Designing a minibinder against a META domain-containing protein

The binder covers a mixed surface of helix, strand and loop on its target, a META domain-containing protein from Flavobacteriaceae. The target sequence may represent just one domain of that protein.

Target sequence: MLFNATWELEYLSGPRIAFNGLFPDKKPQFSFNKETHKVEGNAGCNGYRADYTLDGNTISFGENGPTTMMYCGEGEQFFLNTMRKVNKYSIDADGKLNLMIGDVPMMRFKKVALEK

Starting binder, 94 residues: NEEEEERYAEIMSKYYRAQDLVIEVPEILSELKEAKENGEELDEDDIKKVRDKLKEIKELLREIDELDEDGEFEYDFDEALEAAEKIFDDLLNN

Here is the predicted structure of the unmutated complex.
Amino acid sequence: MLFNATWELEYLSGPRIAFNGLFPDKKPQFSFNKETHKVEGNAGCNGYRADYTLDGNTISFGENGPTTMMYCGEGEQFFLNTMRKVNKYSIDADGKLNLMIGDVPMMRFKKVALEK
Amino acid sequence: NEEEEERYAEIMSKYYRAQDLVIEVPEILSELKEAKENGEELDEDDIKKVRDKLKEIKELLREIDELDEDGEFEYDFDEALEAAEKIFDDLLNN
């Protein structure tokens, strides 16, 4: 369920994910690679890459891998800060991915691509 | 201009503080939940920390709203705060 999908951020606790300039290029997206244990995508305008660990519904993300050094606004920083702290995930009835700290949903992603 | 830069910096400082608190509260709630599941008493210091942090988040958001007179900043802490408050109430009442 986590795999073979691209996840696009639609909710981040704190900054509003909307039409404004919070994510001027595009909303953060990433995919899980089951073989490498890495997520890859973007955090807005910079690339995003991190190791992940997964045990049941416990998940964690390491520090970002090689990243570009371009400042892309405040949204990217809030996204990266939150990614470093989530420790649990769930998939809700609508097929959306929730990344959580404990039982509190901090981010929600929708599936936006079906990879073959 | 210099005045707008100072207001922006103050708003962002309060935003980052609020985010830190919104992250910290669920961590404490998880510790309280674990203690309760183990049949242990809830730590009164941790209960106070959660209560104080939730109060501080709400104050920071009000201060941000006052500083953001033109409505240029949008934020949404409501879902996380509501979830945290619900979890906290459940822990205290069960």

On the target, the site includes a helical face with F78, T82 and K85, strand residues such as Y11, I101, V104, M106 and R108, and a loop running from S13 to I17. All structures and binding effects here are model predictions, and experiments might show something different.

Each variant is built from the incumbent, the best design so far, and compared with it. Substitutions always belong to the binder.

Variant 1. What follows from Y to S at position 16, E to D at 27 and K to F at 33? In the first helix, Y16 hydrogen-bonds to target E74 and lies against Q77 and F78, E27 grazes target K85 and I101, and K33 forms a salt bridge with target D103. Prediction: affinity falls. S16 only brushes target F78, D27 skims I101, and F33 has no lasting contact. The lost packing and polar bonds may both matter.

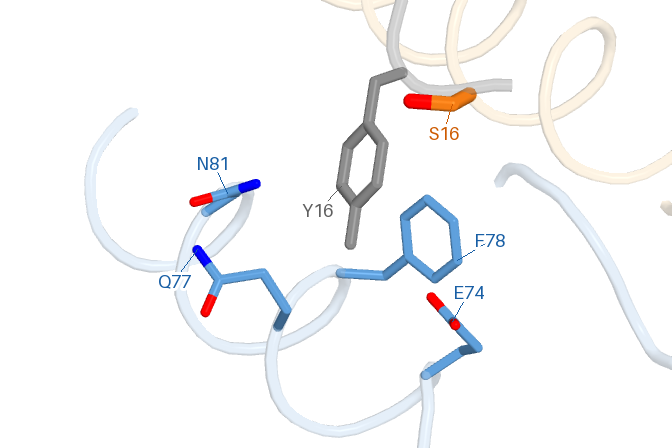
Y to S at position 16 beside target E74, Q77, F78 and N81, with the old side chain gray, the new one orange and target residues blue. The close-ups each come from a single predicted structure, whose polar contacts are dashed; the description keeps to bonds found in a majority of the models.

Variant 2. Binder I23 rests against target K85 and I101, and binder E74, in a loop, against target R16. How do I to S at position 23 and E to L at 74 fare? Prediction: the pair is tolerated, with no clear gain. S23 gives up target I101, while L74 still meets R16. A new salt bridge from binder D20 to target K85 may offset the lost packing.

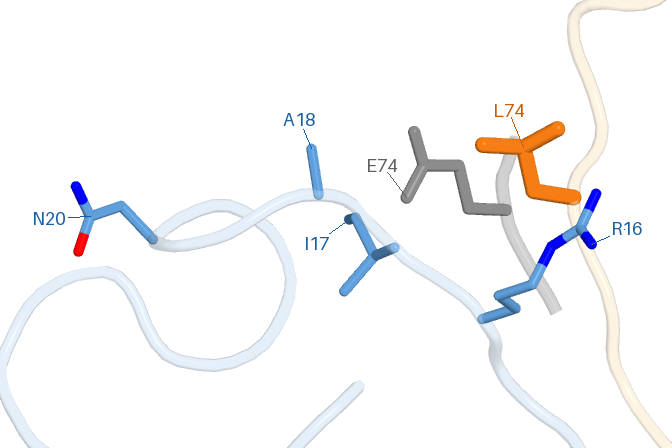
E to L at position 74, with target R16, I17, A18 and N20.

Variant 3. In the third helix, binder E79 leans on target Y11 and forms a salt bridge with R108. What does E to D at position 79 do? Prediction: computed binding goes down. D79 keeps the same partners, so the contacts do not explain the loss. Possibly the shorter side chain reaches them with poorer geometry.

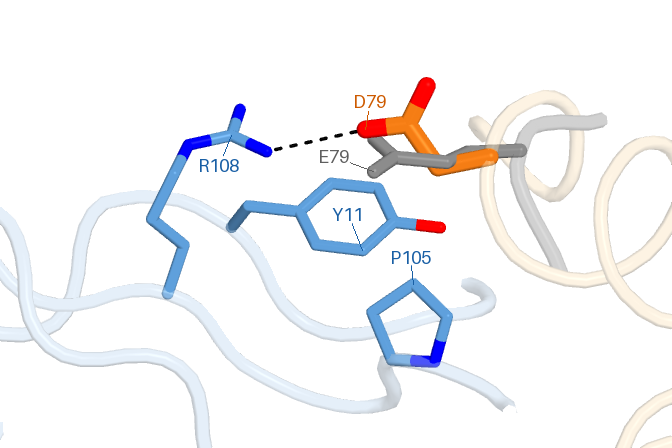
E to D at position 79, near target Y11, P105 and R108.

Variant 4. Binder P26, in the first helix, sits against target I101 and V104. How does P to E at position 26 compare? Prediction: it scores below the incumbent. E26 keeps those neighbors and adds target G102, but binder V22 loses target M106. A longer, charged side chain probably suits this hydrophobic patch poorly.

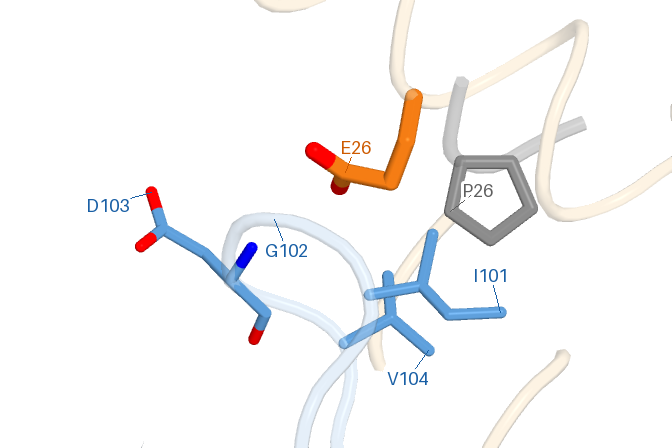
P to E at position 26, beside target I101, G102, D103 and V104.

Variant 5. What happens with A to I at position 80, where the third helix lightly touches target Y11, S13, V104, P105 and M106? Prediction: affinity drops. I80 presses against target S13, V104 and M106, but binder Y15 and Y16 lose target F78, and binder V22 loses M106. The branched side chain may gain its contacts at the first helix's expense.

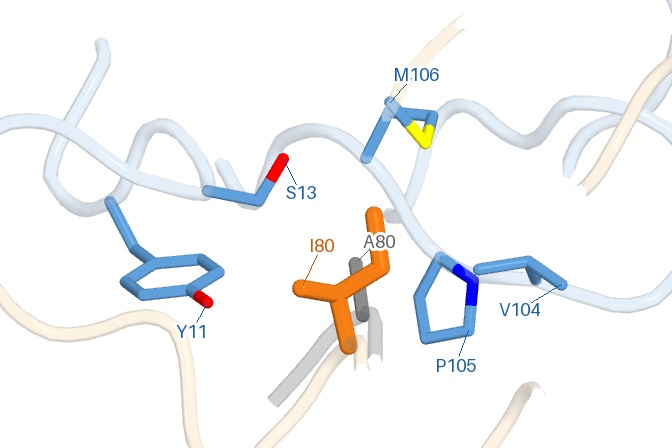
A to I at position 80, among target Y11, S13, V104, P105 and M106.

Variant 6. Binder D76, in the loop, touches target Y11 and makes a backbone hydrogen bond with G14, while binder E79 pairs with target R108. What comes of D to H at position 76 with E to A at 79? Prediction: the combination is damaging. H76 adds hydrogen bonds to target Y11 and R16, but A79 cannot form the salt bridge, which may outweigh those gains.

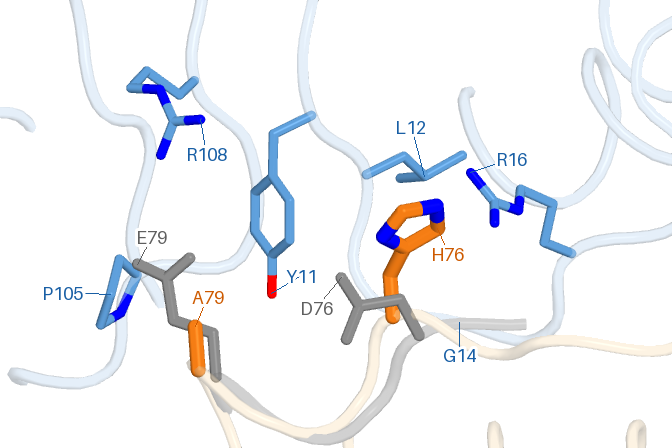
D to H at position 76 and E to A at 79, with target Y11, G14, R16 and R108.

Variant 7. How does the design respond to M to Y at position 12, Y to L at 16 and F to K at 77? M12 and Y16 both contact target E74 and F78, and F77 covers target G14. Prediction: computed binding stays about level. Y12 keeps target E74 and L16 keeps F78, while K77 finds no stable partner. Binder L61, F73 and D78 pick up target P15, I17 and Y11 respectively, perhaps compensating.

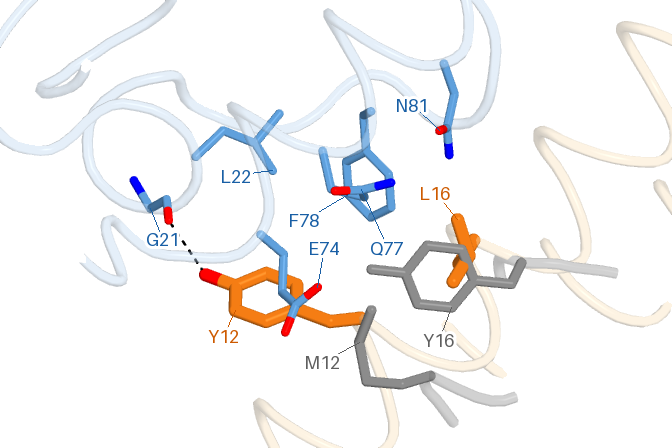
M to Y at position 12 and Y to L at 16, near target E74, Q77, F78 and N81.

Variant 8. Binder F77 lies over target G14, E79 engages target Y11 and R108, and I87 meets target D103. What results from F to Y at position 77, E to S at 79 and I to V at 87? Prediction: the variant scores below the incumbent. Y77 adds target S13, but S79 and V87 merely graze Y11 and D103. The missing salt bridge is a plausible cause, though it is not isolated here.

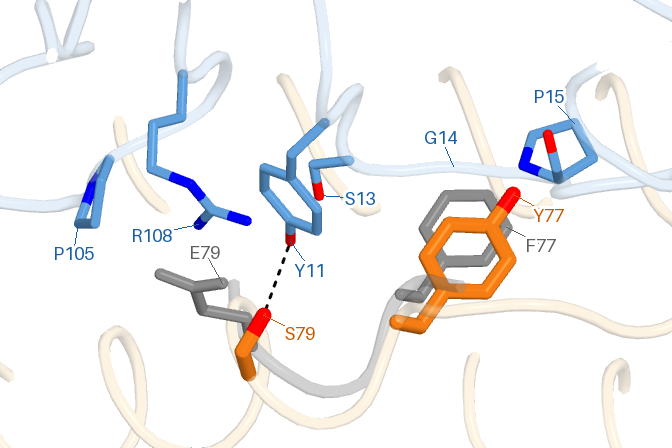
F to Y at position 77 and E to S at 79, with target Y11, S13, G14 and R108.

Variant 9. What is the effect of P to F at position 26, facing target I101 and V104? Prediction: affinity falls sharply. No reliable bound arrangement emerges, so new contacts cannot be described. Since glutamate also does poorly here, the likely problem is too little room, even for a hydrophobic side chain.

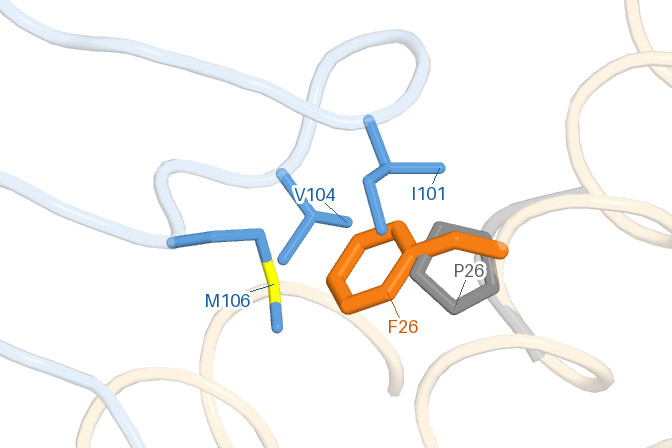
P to F at position 26, with the variant laid onto the earlier design's pose beside target I101, V104 and M106.

Variant 10. Binder F77 begins the third helix, against target G14. How does F to L at position 77 fare alone? Prediction: computed binding goes down. L77 still touches target G14, so the contacts offer no clear reason. A flat ring may cover the exposed glycine backbone better, although variant 7 absorbs the ring's loss amid other changes.

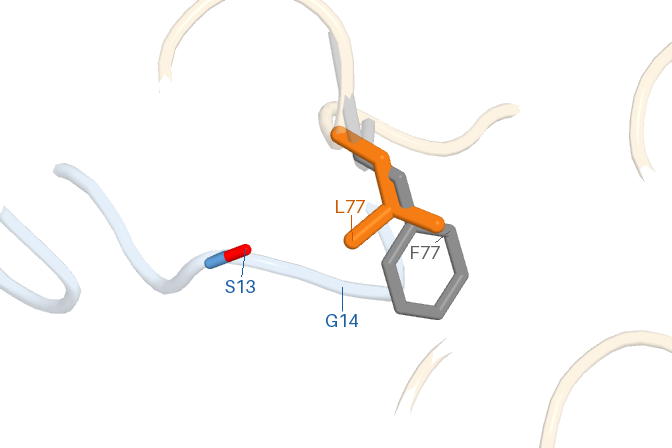
F to L at position 77, next to target S13 and G14.

Variant 11. Binder Y75, in the loop, skims target G14, P15 and R16. What does Y to A at position 75 change? Prediction: affinity is essentially unchanged. A75 still brushes target G14 and R16, and binder D76 gains a salt bridge with R16. The tyrosine ring appears to be dispensable.

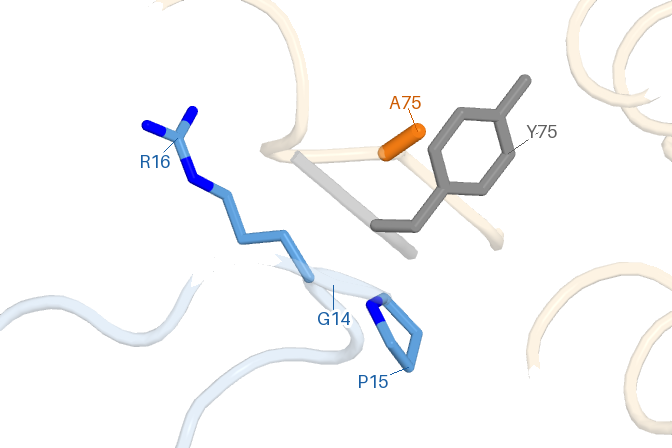
Y to A at position 75, near target G14, P15 and R16.

Variant 12. Binder I23 contacts target K85 and I101, and A80 sits loosely near target Y11 and V104. What about I to L at position 23 with A to Q at 80? Prediction: the variant scores about even with the incumbent. L23 keeps the same partners. Q80 hydrogen-bonds to target Y11 and the P105 backbone, but binder Y15 and Y16 lose target F78, so gains and losses may cancel.

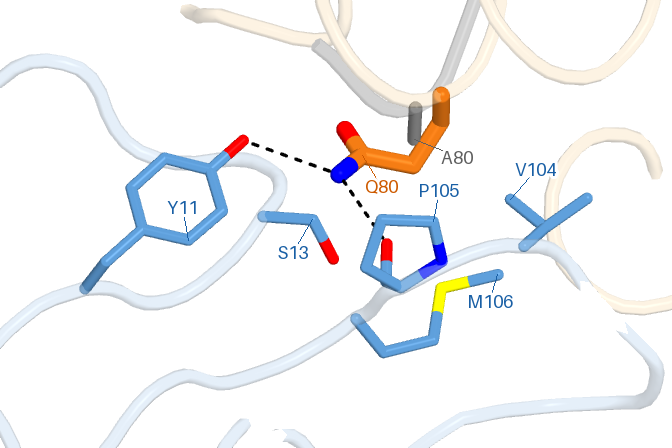
A to Q at position 80, among target Y11, S13, V104, P105 and M106.

Variant 13. How do E to F at position 79 and A to I at 80 work together? E79 meets target Y11 and R108, while A80 makes only glancing contacts. Prediction: affinity declines. F79 lies against target Y11 and P105 without a salt bridge. I80 reaches target S13, V104 and M106, and the first helix again loses contacts with F78 and M106. Either substitution could be responsible.

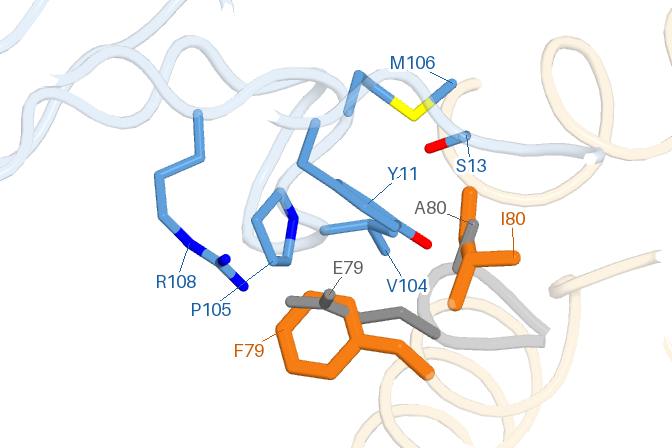
E to F at position 79 and A to I at 80, with target Y11, V104, P105, M106 and R108.

Variant 14. What follows from P to A at position 26, Y to N at 75 and D to N at 76? P26 meets target I101 and V104, Y75 grazes the target loop, and D76 contacts target Y11 and G14. Prediction: affinity rises, and this becomes the incumbent. A26 and N75 keep their predecessors' contacts, N76 adds target R16, and binder A83 reaches target P105. Alanine is small and suits a helix better than proline, but the credit cannot be divided.

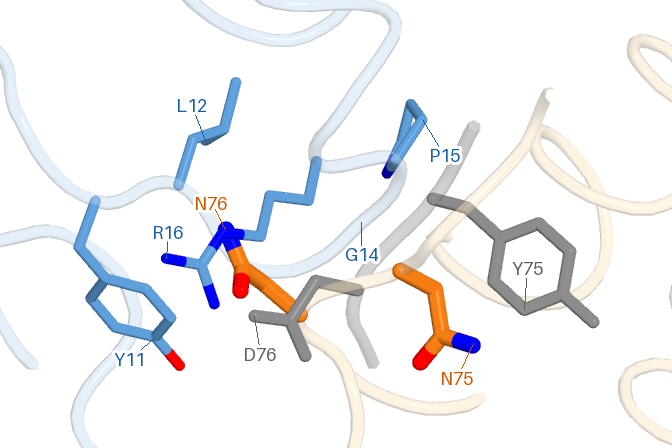
Y to N at position 75 and D to N at 76, along target Y11, L12, G14, P15 and R16.

Variant 15. Binder I23 still rests against target K85 and I101. What does Y in place of I at position 23 do? Prediction: the substitution is advantageous and is carried forward. Y23 keeps both partners, adds target N81, T82 and M106, and hydrogen-bonds to the side chain and backbone of T82. Its ring probably fills space that serine, leucine and isoleucine leave open, with the hydroxyl anchoring it.

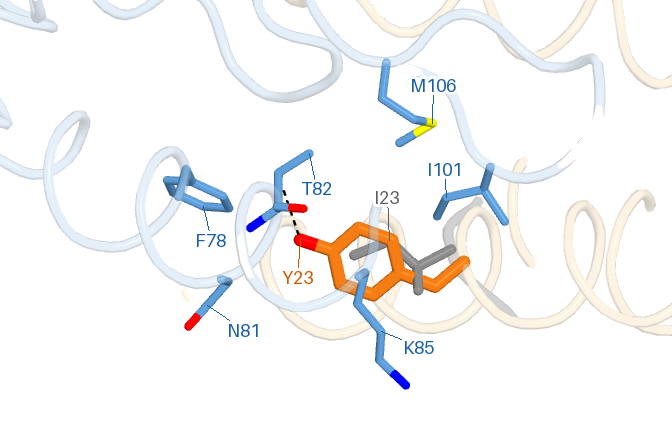
I to Y at position 23, among target F78, N81, T82, K85, I101 and M106.

Variant 16. In the incumbent's first helix, Y15 lies against target P15, and S30 grazes target G102. How do Y to D at position 15 and S to T at 30 compare? Prediction: computed binding goes down. D15 contacts target F78 instead of P15, and T30 only brushes I101 and G102. Trading a ring for a charge beside nonpolar residues is the likelier cause.

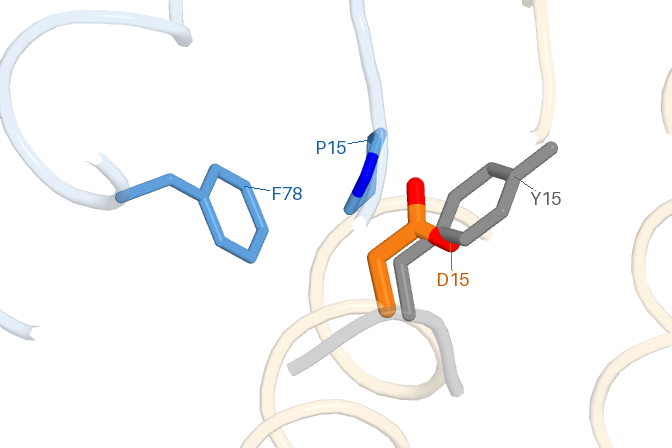
Y to D at position 15, near target P15 and F78.

Variant 17. Binder E74 now holds target R16 by a salt bridge and a backbone hydrogen bond, while A80 lightly touches target Y11 and its neighbors. What comes of E to G at position 74 with A to P at 80? Prediction: the variant scores above the incumbent and replaces it. G74 keeps the backbone bond, and P80 settles against target Y11. Binder Q19 gains hydrogen bonding to target S13, and binder N76 a backbone bond with Y11. Together, the substitutions may reshape the loop and adjoining helix for a closer fit.

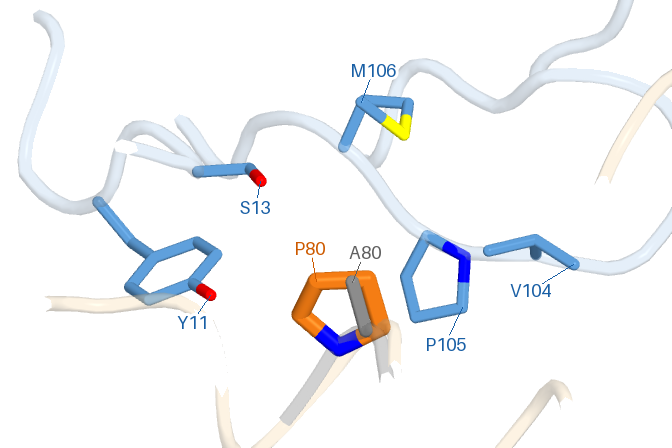
A to P at position 80, with target Y11, S13, V104, P105 and M106.

Variant 18. Binder F73, in the loop, touches target I17, and binder I87 touches target D103. What happens with F to L at position 73 and I to L at 87? Prediction: affinity falls. Both partners remain, and L73 even adds backbone hydrogen bonds with target R16 and I17, so the contacts leave this result unexplained.

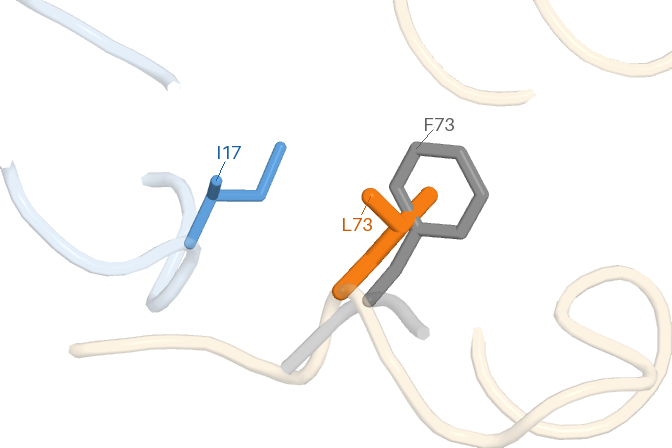
F to L at position 73, beside target I17.

Variant 19. Binder Q19 hydrogen-bonds to target S13 and lies against F78, while N75 skims the target loop. How do Q to A at position 19 and N to K at 75 fare? Prediction: computed binding drops steeply. A19 only grazes target F78, K75 holds no lasting contact, and binder Y23 loses its bond to the target T82 backbone. Because position 75 accepts alanine in variant 11, losing Q19 is the stronger suspect, though lysine near target R16 could also hurt.

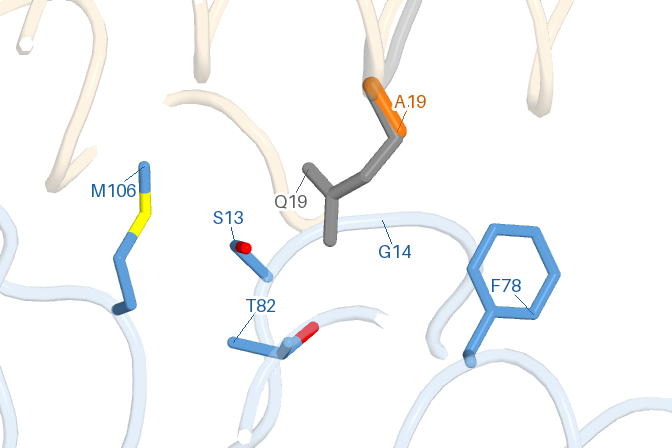
Q to A at position 19, near target S13, G14, F78, T82 and M106.

The best design overall is variant 17, which carries Y23, A26, G74, N75, N76 and P80. It is predicted to bind far better than the starting design, and its modelled interface is a confident one.

Final binder: NEEEEERYAEIMSKYYRAQDLVYEVAEILSELKEAKENGEELDEDDIKKVRDKLKEIKELLREIDELDEDGEFGNNFDEPLEAAEKIFDDLLNN

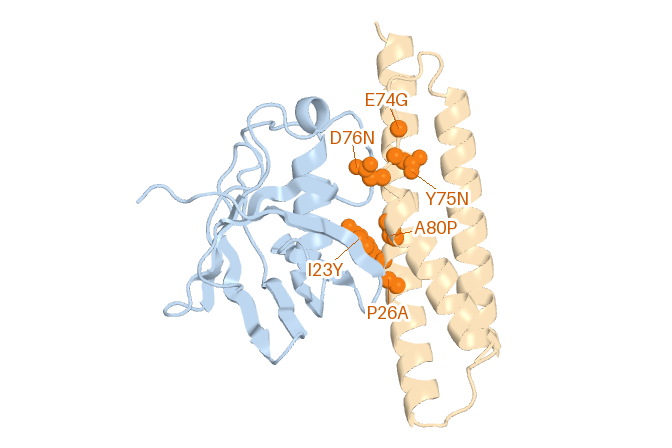
The final complex, with the target pale blue, the binder pale orange and side chains that differ from the start as orange spheres.

In the binder's first helix, the predictions favor tyrosine at position 23, reaching target T82, K85, I101 and M106, and a small residue at 26 against target I101 and V104. They also support keeping glutamine at 19 for target S13 and nonpolar surface at 15 and 16 around target P15 and F78, although that evidence comes from combined substitutions.

In the binder's loop and third helix, the predictions favor phenylalanine at 77 over target G14 and glutamate at 79 for target Y11 and R108. G74 and N76 make backbone bonds with the target loop, and P80 sits against target Y11, though none is tested alone. The computed results argue against large or charged residues at 26, isoleucine at 80, leucine at 77, and shortening or removing the acidic side chain at 79.